Scientist: The target is a LysR family transcriptional regulator from an unclassified Halomonas, possibly just one domain of it.

Target sequence: MTNIPTDLLRTFVTIKDLGGFTSAGELLGRSQPAISLQVKKLEEILNTKIFLRGSSLELTEDGEYLYESARNMLEINDQIIAKVKGDNVSGKVRLGIPNDFELAFLPKALRKLSRVYPNIIVEVD

Starting nanobody, numbered sequentially: QVQLVESGGALVQPGGSLRLSCAASGFISNKAVVRWYRQAPGKEREWVAGMILSRGFASYEDSVKGRFTISRDDARNTVYLQMNSLKPEDTAVYYCNVYDKREYWGQGTQVTVSS

A model of the two together, with the target as the first chain:
Amino acid sequence: MTNIPTDLLRTFVTIKDLGGFTSAGELLGRSQPAISLQVKKLEEILNTKIFLRGSSLELTEDGEYLYESARNMLEINDQIIAKVKGDNVSGKVRLGIPNDFELAFLPKALRKLSRVYPNIIVEVD
Amino acid sequence: QVQLVESGGALVQPGGSLRLSCAASGFISNKAVVRWYRQAPGKEREWVAGMILSRGFASYEDSVKGRFTISRDDARNTVYLQMNSLKPEDTAVYYCNVYDKREYWGQGTQVTVSS
Repeated sequence: MTNIPTDLLRTFVTIKDLGGFTSAGELLGRSQPAISLQVKKLEEILNTKIFLRGSSLELTEDGEYLYESARNMLEINDQIIAKVKGDNVSGKVRLGIPNDFELAFLPKALRKLSRVYPNIIVEVD
Repeated sequence: QVQLVESGGALVQPGGSLRLSCAASGFISNKAVVRWYRQAPGKEREWVAGMILSRGFASYEDSVKGRFTISRDDARNTVYLQMNSLKPEDTAVYYCNVYDKREYWGQGTQVTVSS
């Protein structure tokens, strides 16, 4: 039973997305040696190379499969975090609507709000 | 299905500027990654710049950092590469690349920097 730490997957995907170990370190807040070590750990877990040799950052066949699969796994990971931790931006908002004029515009505003903060619950009194 | 069309490649003097465009025909999500690559004659294709659209984060290869800027026009579904202080070694075919569930490539646009 083998687990792949998601941070190793994120590092790999970020290197490919941003074209370099240094660029990935900038986004992830890690040094280049730390980024390199994460790639080595990932290759050890999978017992395969994921980059072709040299400085081109081209992927092996296993690396191509991993890139597509890892992006899907990370998207699910990020969706889980967005729903669970996005609930900390959520909560109940009570609106006092003093007249029918403002009620006519409220649905459009709520639609925009729900796209940004899907876990906000709005109560209209 | 996304199709990518690069434009803006030209012959320019050293020290000059060009703006490359990559127009996408089709939906590109806010989770997409946009990249620019280049390939000089007889060399391997190399990554030049990339942008993670959802974060607005851009990064650049060391030799172009400070000279090139990647940007996006959401209204036009277009990504740009502003290239300043061009050098002869920047001569290459420039390719737009988008990853959004799948990888898409443009056909490339030629940039020639020569006196």

Colleague: All structures and changes in binding here are computed predictions, with nothing measured at the bench.

Scientist: What does S59T do in the nanobody's CDR2?

Colleague: It ranks lower than the starting design. S59 hydrogen-bonds to the target's S23, whereas the threonine variant has no reliable pose. Threonine keeps the hydroxyl, so its extra methyl may be the difficulty.

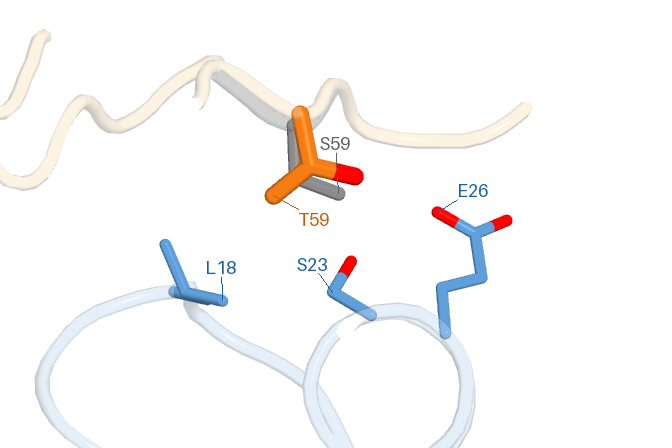
S59T overlaid on the earlier pose near L18, S23 and E26, with the old side chain gray, the new one orange and target residues blue. These views use one predicted model apiece and draw its polar contacts as dashes; the discussion ignores those that don't recur across predictions.

Scientist: And F57L, in the same loop?

Colleague: Computed binding goes down. F57 lies against the target's L18, E26 and L27. The variant's placement is uncertain, but leucine plausibly covers less of that patch than a ring does.

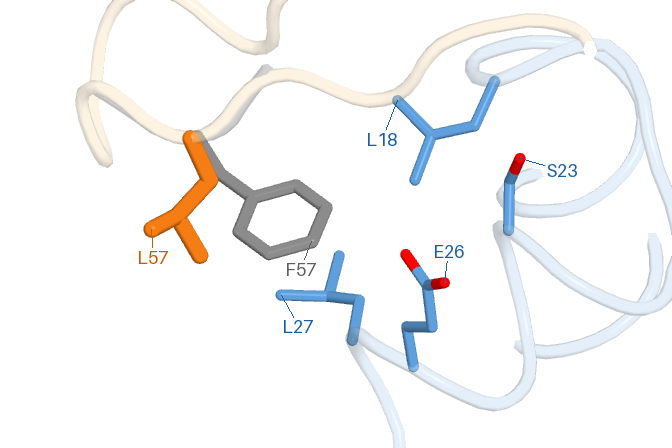
F57L overlaid on the earlier pose, beside L18, E26 and L27.

Scientist: What about K31R, S54Y and Y99Q, one in each CDR?

Colleague: The ranking hardly moves, so the starting design stays the incumbent. K31 makes a salt bridge with the target's E75 and a backbone hydrogen bond to its R71. Y99 rests on the target's Y67 and R71, while S54 has no steady partner. No dependable pose shows what replaces those contacts.

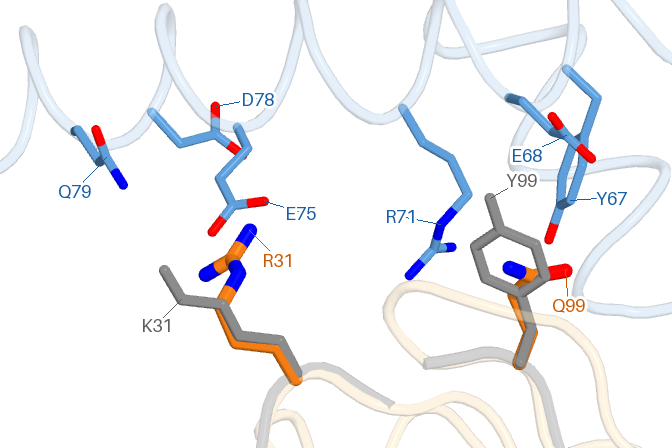
K31R and Y99Q overlaid on the earlier pose, near Y67, R71 and E75.

Scientist: What happens with G50N in CDR2?

Colleague: The predicted effect is negative. G50 only grazes the target's L18. The variant cannot be placed with confidence, though I suspect there is little room for a side chain.

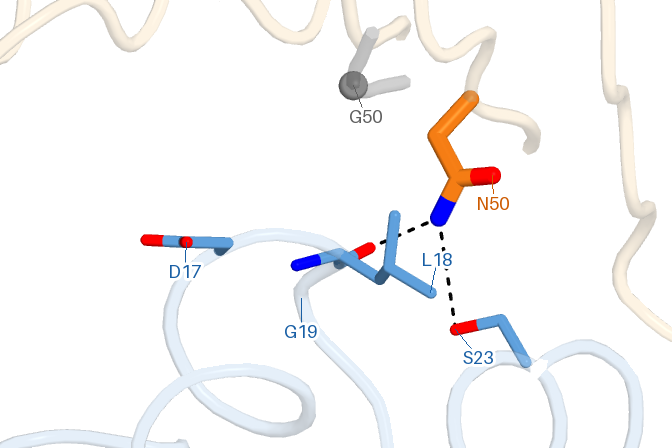
G50N with the target's D17, L18 and G19.

Scientist: And I52T nearby?

Colleague: That ranks lower, with an unresolved pose. I52 sits against the target's L18, and a smaller, more polar threonine probably suits that hydrophobic neighbor less well.

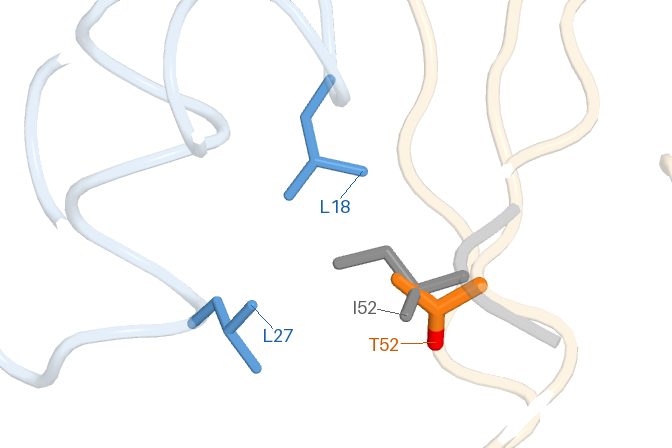
I52T overlaid on the earlier pose, near L18 and L27.

Scientist: How does K31Y fare in CDR1?

Colleague: Computed binding is essentially unchanged, and the incumbent stays. Tyrosine cannot make lysine's salt bridge to the target's E75, so that charge may be dispensable here. The pose is too uncertain to show whether the ring compensates.

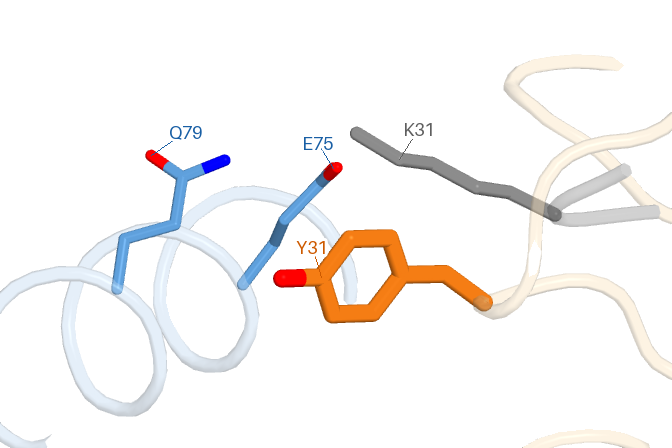
K31Y with the target's E75 and Q79.

Scientist: Suppose V33T, F57Y and S59N come together.

Colleague: The variant ranks lower and lacks a trustworthy pose. CDR1's V33 touches the target's D17, F57 covers its two leucines, and S59 bonds to its S23. All three positions become more polar, and their effects cannot be separated.

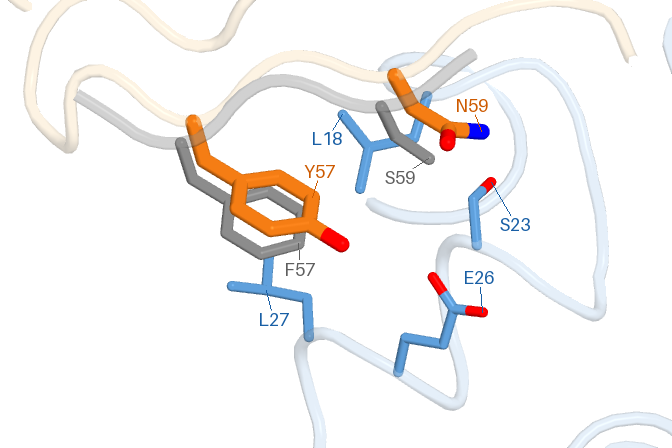
F57Y and S59N with the target's L18, S23, E26 and L27.

Scientist: And R35K with I52P and S59N?

Colleague: Down goes computed binding, with no clear pose. CDR1's R35 forms a salt bridge with the target's D17 and hydrogen-bonds to both that residue's backbone and the target's Y67. Lysine may not reproduce this network, but proline could also distort CDR2, and S59's hydroxyl is gone.

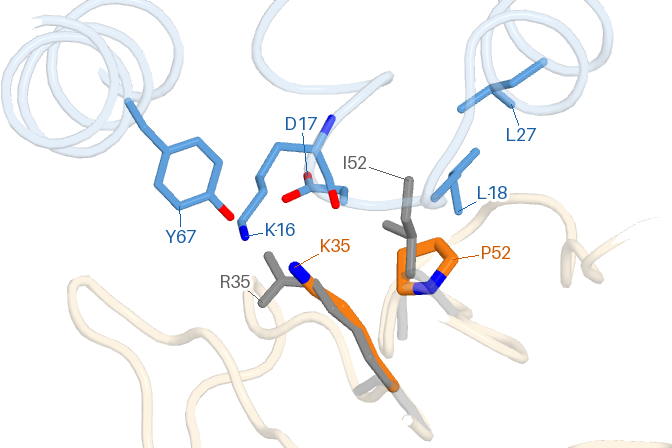
R35K and I52P overlaid on the earlier pose, near D17, L18 and Y67.

Scientist: What does G50D give?

Colleague: A negative predicted effect, and no settled pose. Like asparagine, aspartate may crowd the target's L18 where glycine just brushes it. It would also bring negative charge near the target's D17.

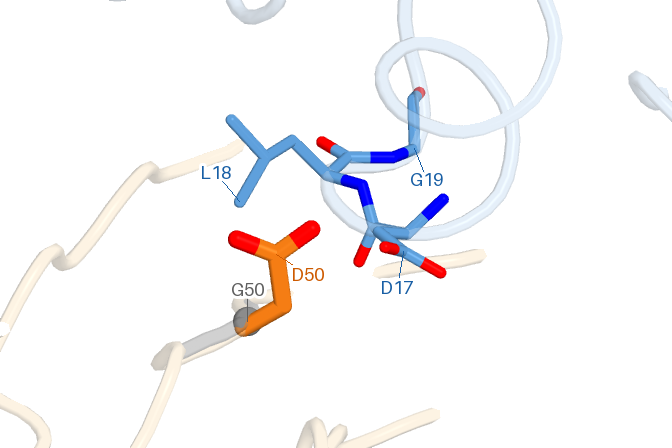
G50D overlaid on the earlier pose, beside D17, L18 and G19.

Scientist: And S59H?

Colleague: It ranks below the incumbent. The pose is doubtful, but histidine may be too bulky for the spot where serine bonds to the target's S23.

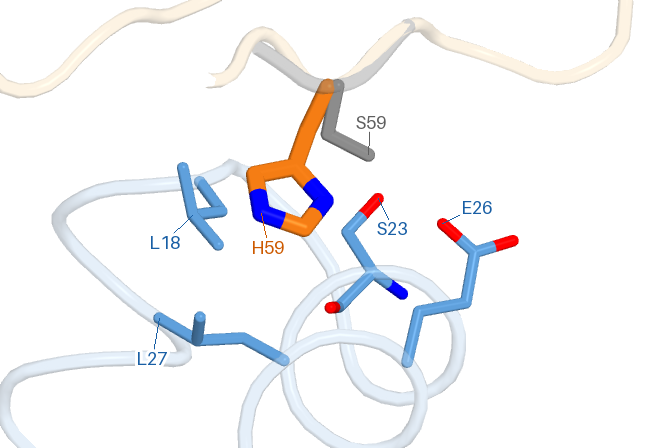
S59H overlaid on the earlier pose, near L18, S23 and E26.

Scientist: What about S59A?

Colleague: Computed binding goes up, and this becomes the incumbent. The hydrogen bond to the target's S23 disappears, and alanine's methyl nestles against its L18 instead. Given threonine and histidine, I infer that small size and nonpolar contact matter more here than hydrogen bonding.

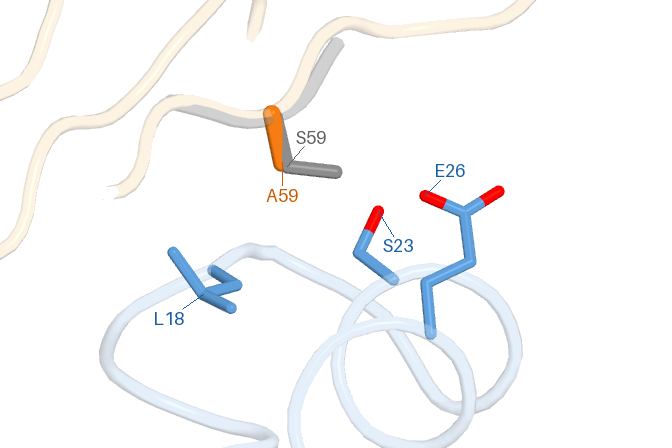
S59A with the target's L18, S23 and E26.

Scientist: With A59 in place, what do K31R, R55I and Y99Q do?

Colleague: They rank higher, and all three carry forward. R31 keeps its contacts with the target's R71 and E75, but the salt bridge moves from E75 to D78. Q99 still lies against the target's Y67 and R71, adding a backbone hydrogen bond to R71. In CDR2, I55 keeps arginine's contact with the target's L27 without putting positive charge beside its R10.

Relieving that repulsion is a plausible explanation, since K31R and Y99Q appeared in a neutral variant earlier. But that one had S54Y and lacked A59, so R55I is not isolated.

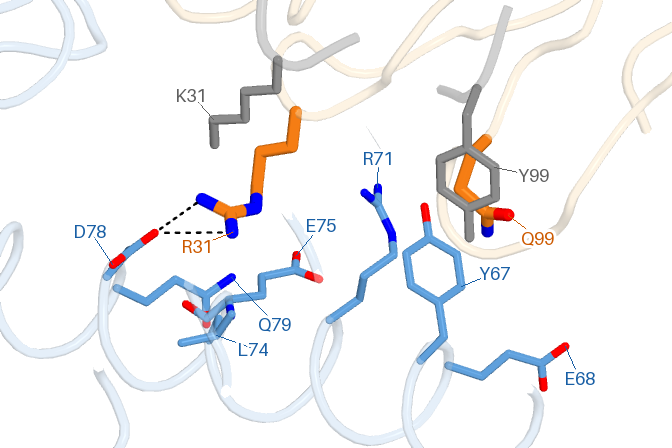
K31R and Y99Q with the target's Y67, R71, E75 and D78.

Scientist: How about R35K, I52W and S54T?

Colleague: The predicted effect is strongly negative, and no convincing pose emerges. Lysine may weaken R35's network with the target's D17 and Y67, while tryptophan may be too large for I52's place against its L18. S54 has no regular contact to lose, though none of the three is tested alone.

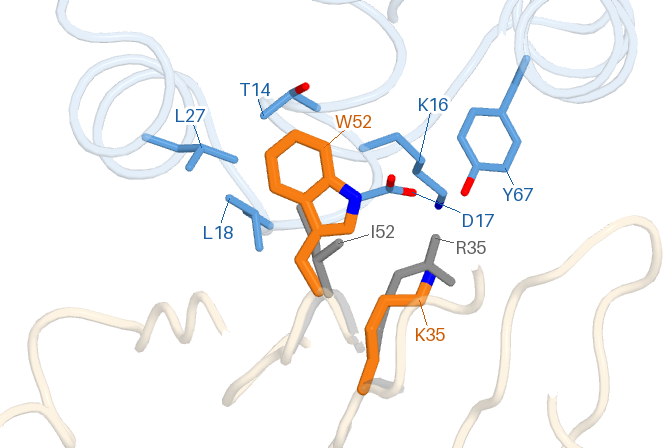
I52W and R35K overlaid on the earlier pose, near D17, L18 and Y67.

Scientist: And V34L in CDR1?

Colleague: It ranks higher and becomes the incumbent. Neither valine nor leucine steadily touches the target, and Q99's backbone bond to the target's R71 is lost, so the contacts do not explain the gain. Packing within the nanobody might.

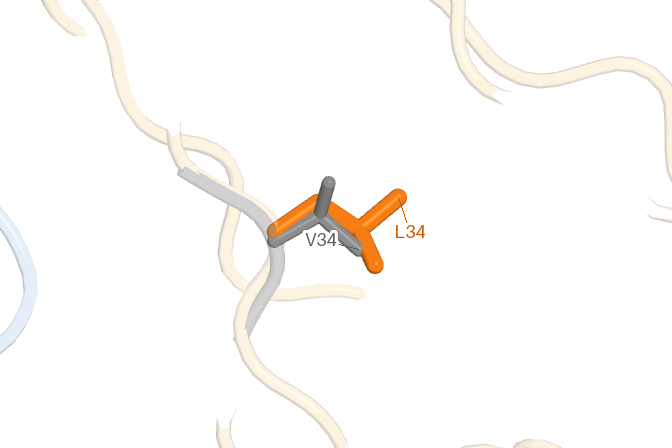
V34L, with no target residue close enough to draw.

Scientist: Next door, what does R35L do?

Colleague: Computed binding drops sharply. The bonds to the target's D17 and Y67 vanish, and the nanobody adopts a different pose, with L35 merely skimming the target's S31, P33 and A34. That suggests arginine anchors the original orientation.

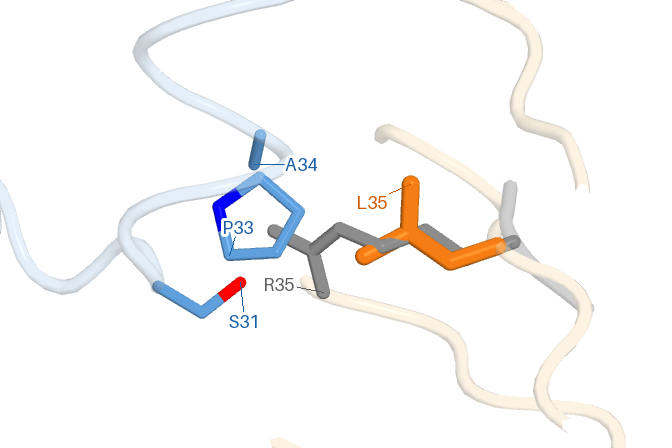
R35L near the target's S31, P33 and A34, with the old binder overlaid on the new pose.

Scientist: What about N30D, S54Y and K101R?

Colleague: They rank about level with the incumbent and are not kept. Y54 gains a hydrogen bond to the target's R10, while positions 30 in CDR1 and 101 in CDR3 have no steady contact before or after. The nanobody's R31 now lies near R10 too, and those like charges might offset the new bond.

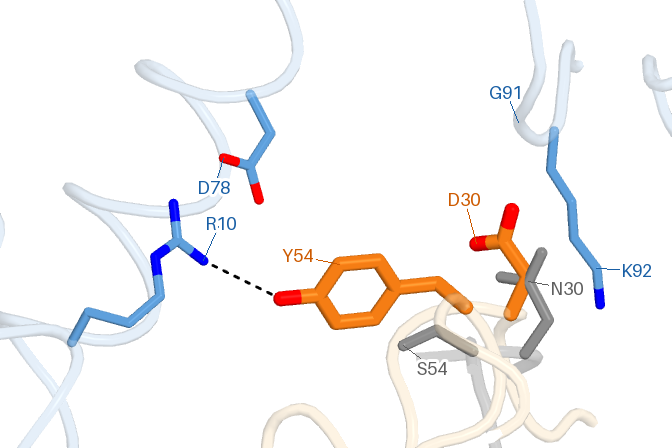
S54Y and N30D with target residues including R10 and D78.

Scientist: And R35S?

Colleague: It ranks far lower, with no credible pose. Serine is polar, but short and uncharged, so it is unlikely to span the target's D17 and Y67 as arginine does.

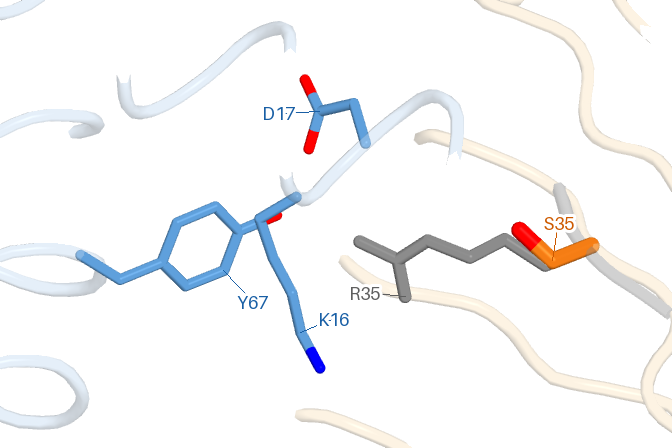
R35S overlaid on the earlier pose, near K16, D17 and Y67.

Scientist: What happens with I52S, F57Y and A59S?

Colleague: The predicted effect is large and negative. In the incumbent all three positions touch the target's L18, with I52 also reaching its D17. The variant's pose is unreliable, but ringing that leucine with hydroxyls probably erodes hydrophobic packing. A59S also reverses an earlier gain.

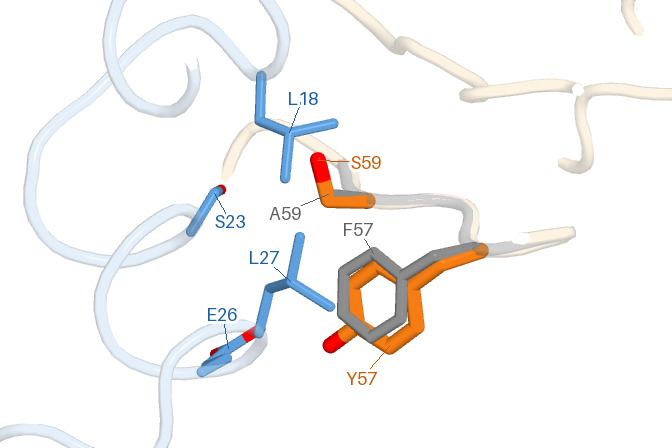
F57Y and A59S overlaid on the earlier pose, near L18, S23 and L27.

Scientist: And S54Y, G56D and F57Y, all in CDR2?

Colleague: Computed binding goes up, and all three are kept. Y54 hydrogen-bonds to the target's R10, where serine had no steady contact. Y57 stays on the target's L18 and L27 but no longer packs against its E26. Position 56 has no consistent partner as glycine or aspartate. No single mutation can take the credit, though tyrosine at 57 appears acceptable with I52 and A59 intact.

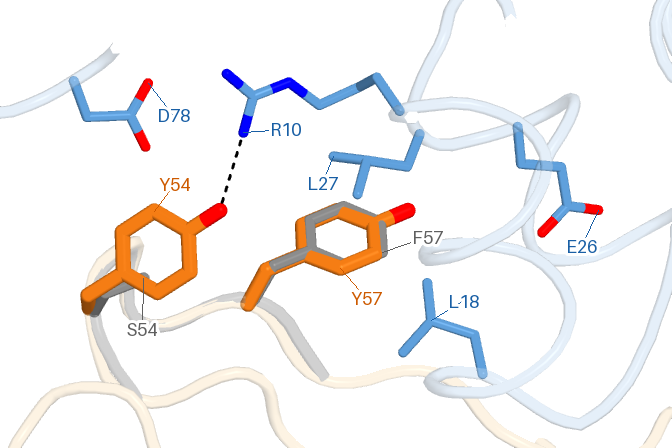
F57Y and S54Y near R10, L18 and L27, with the old binder overlaid on the new pose.

Scientist: Which design comes out best overall?

Colleague: That last variant, carrying K31R, V34L, S54Y, R55I, G56D, F57Y, S59A and Y99Q. It ranks far above the start, with a confidently predicted interface.

Final sequence: QVQLVESGGALVQPGGSLRLSCAASGFISNRAVLRWYRQAPGKEREWVAGMILYIDYAAYEDSVKGRFTISRDDARNTVYLQMNSLKPEDTAVYYCNVQDKREYWGQGTQVTVSS

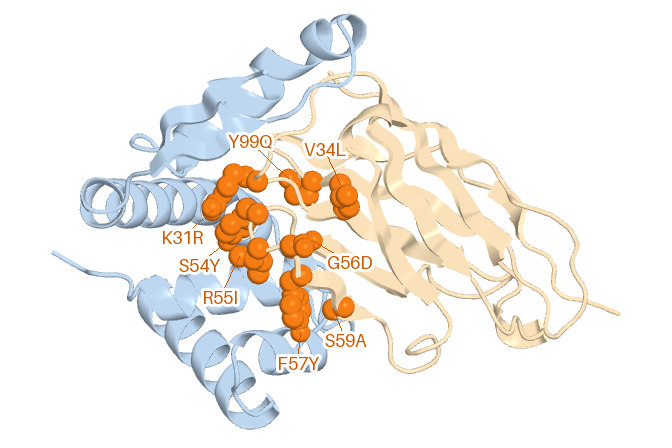
The final complex, with the target pale blue, the binder pale orange and side chains that differ from the start as orange spheres.

Scientist: So what does this target want from a binder?

Colleague: The predictions favor arginine at 35, tying together the target's D17 and Y67. They also favor a largely hydrophobic surface over the target's L18 and L27, built from the nanobody's W47, I52, I55, an aromatic ring at 57 and a small alanine at 59, with glycine left at 50.

Around that core, the nanobody's Y54 bonds to the target's R10, R31 pairs with its D78, framework K65 pairs with its E26, and Q99 and D100 meet its R71. Positions 31 and 99 seem more tolerant of change, and L34 helps without direct contact.

The predictions argue against replacing R35, putting asparagine or aspartate at 50, making 52 polar, trading the ring at 57 for leucine, or enlarging 59. Positive charge at 55, beside the target's R10, may also be worth avoiding, though that evidence comes from a combined variant.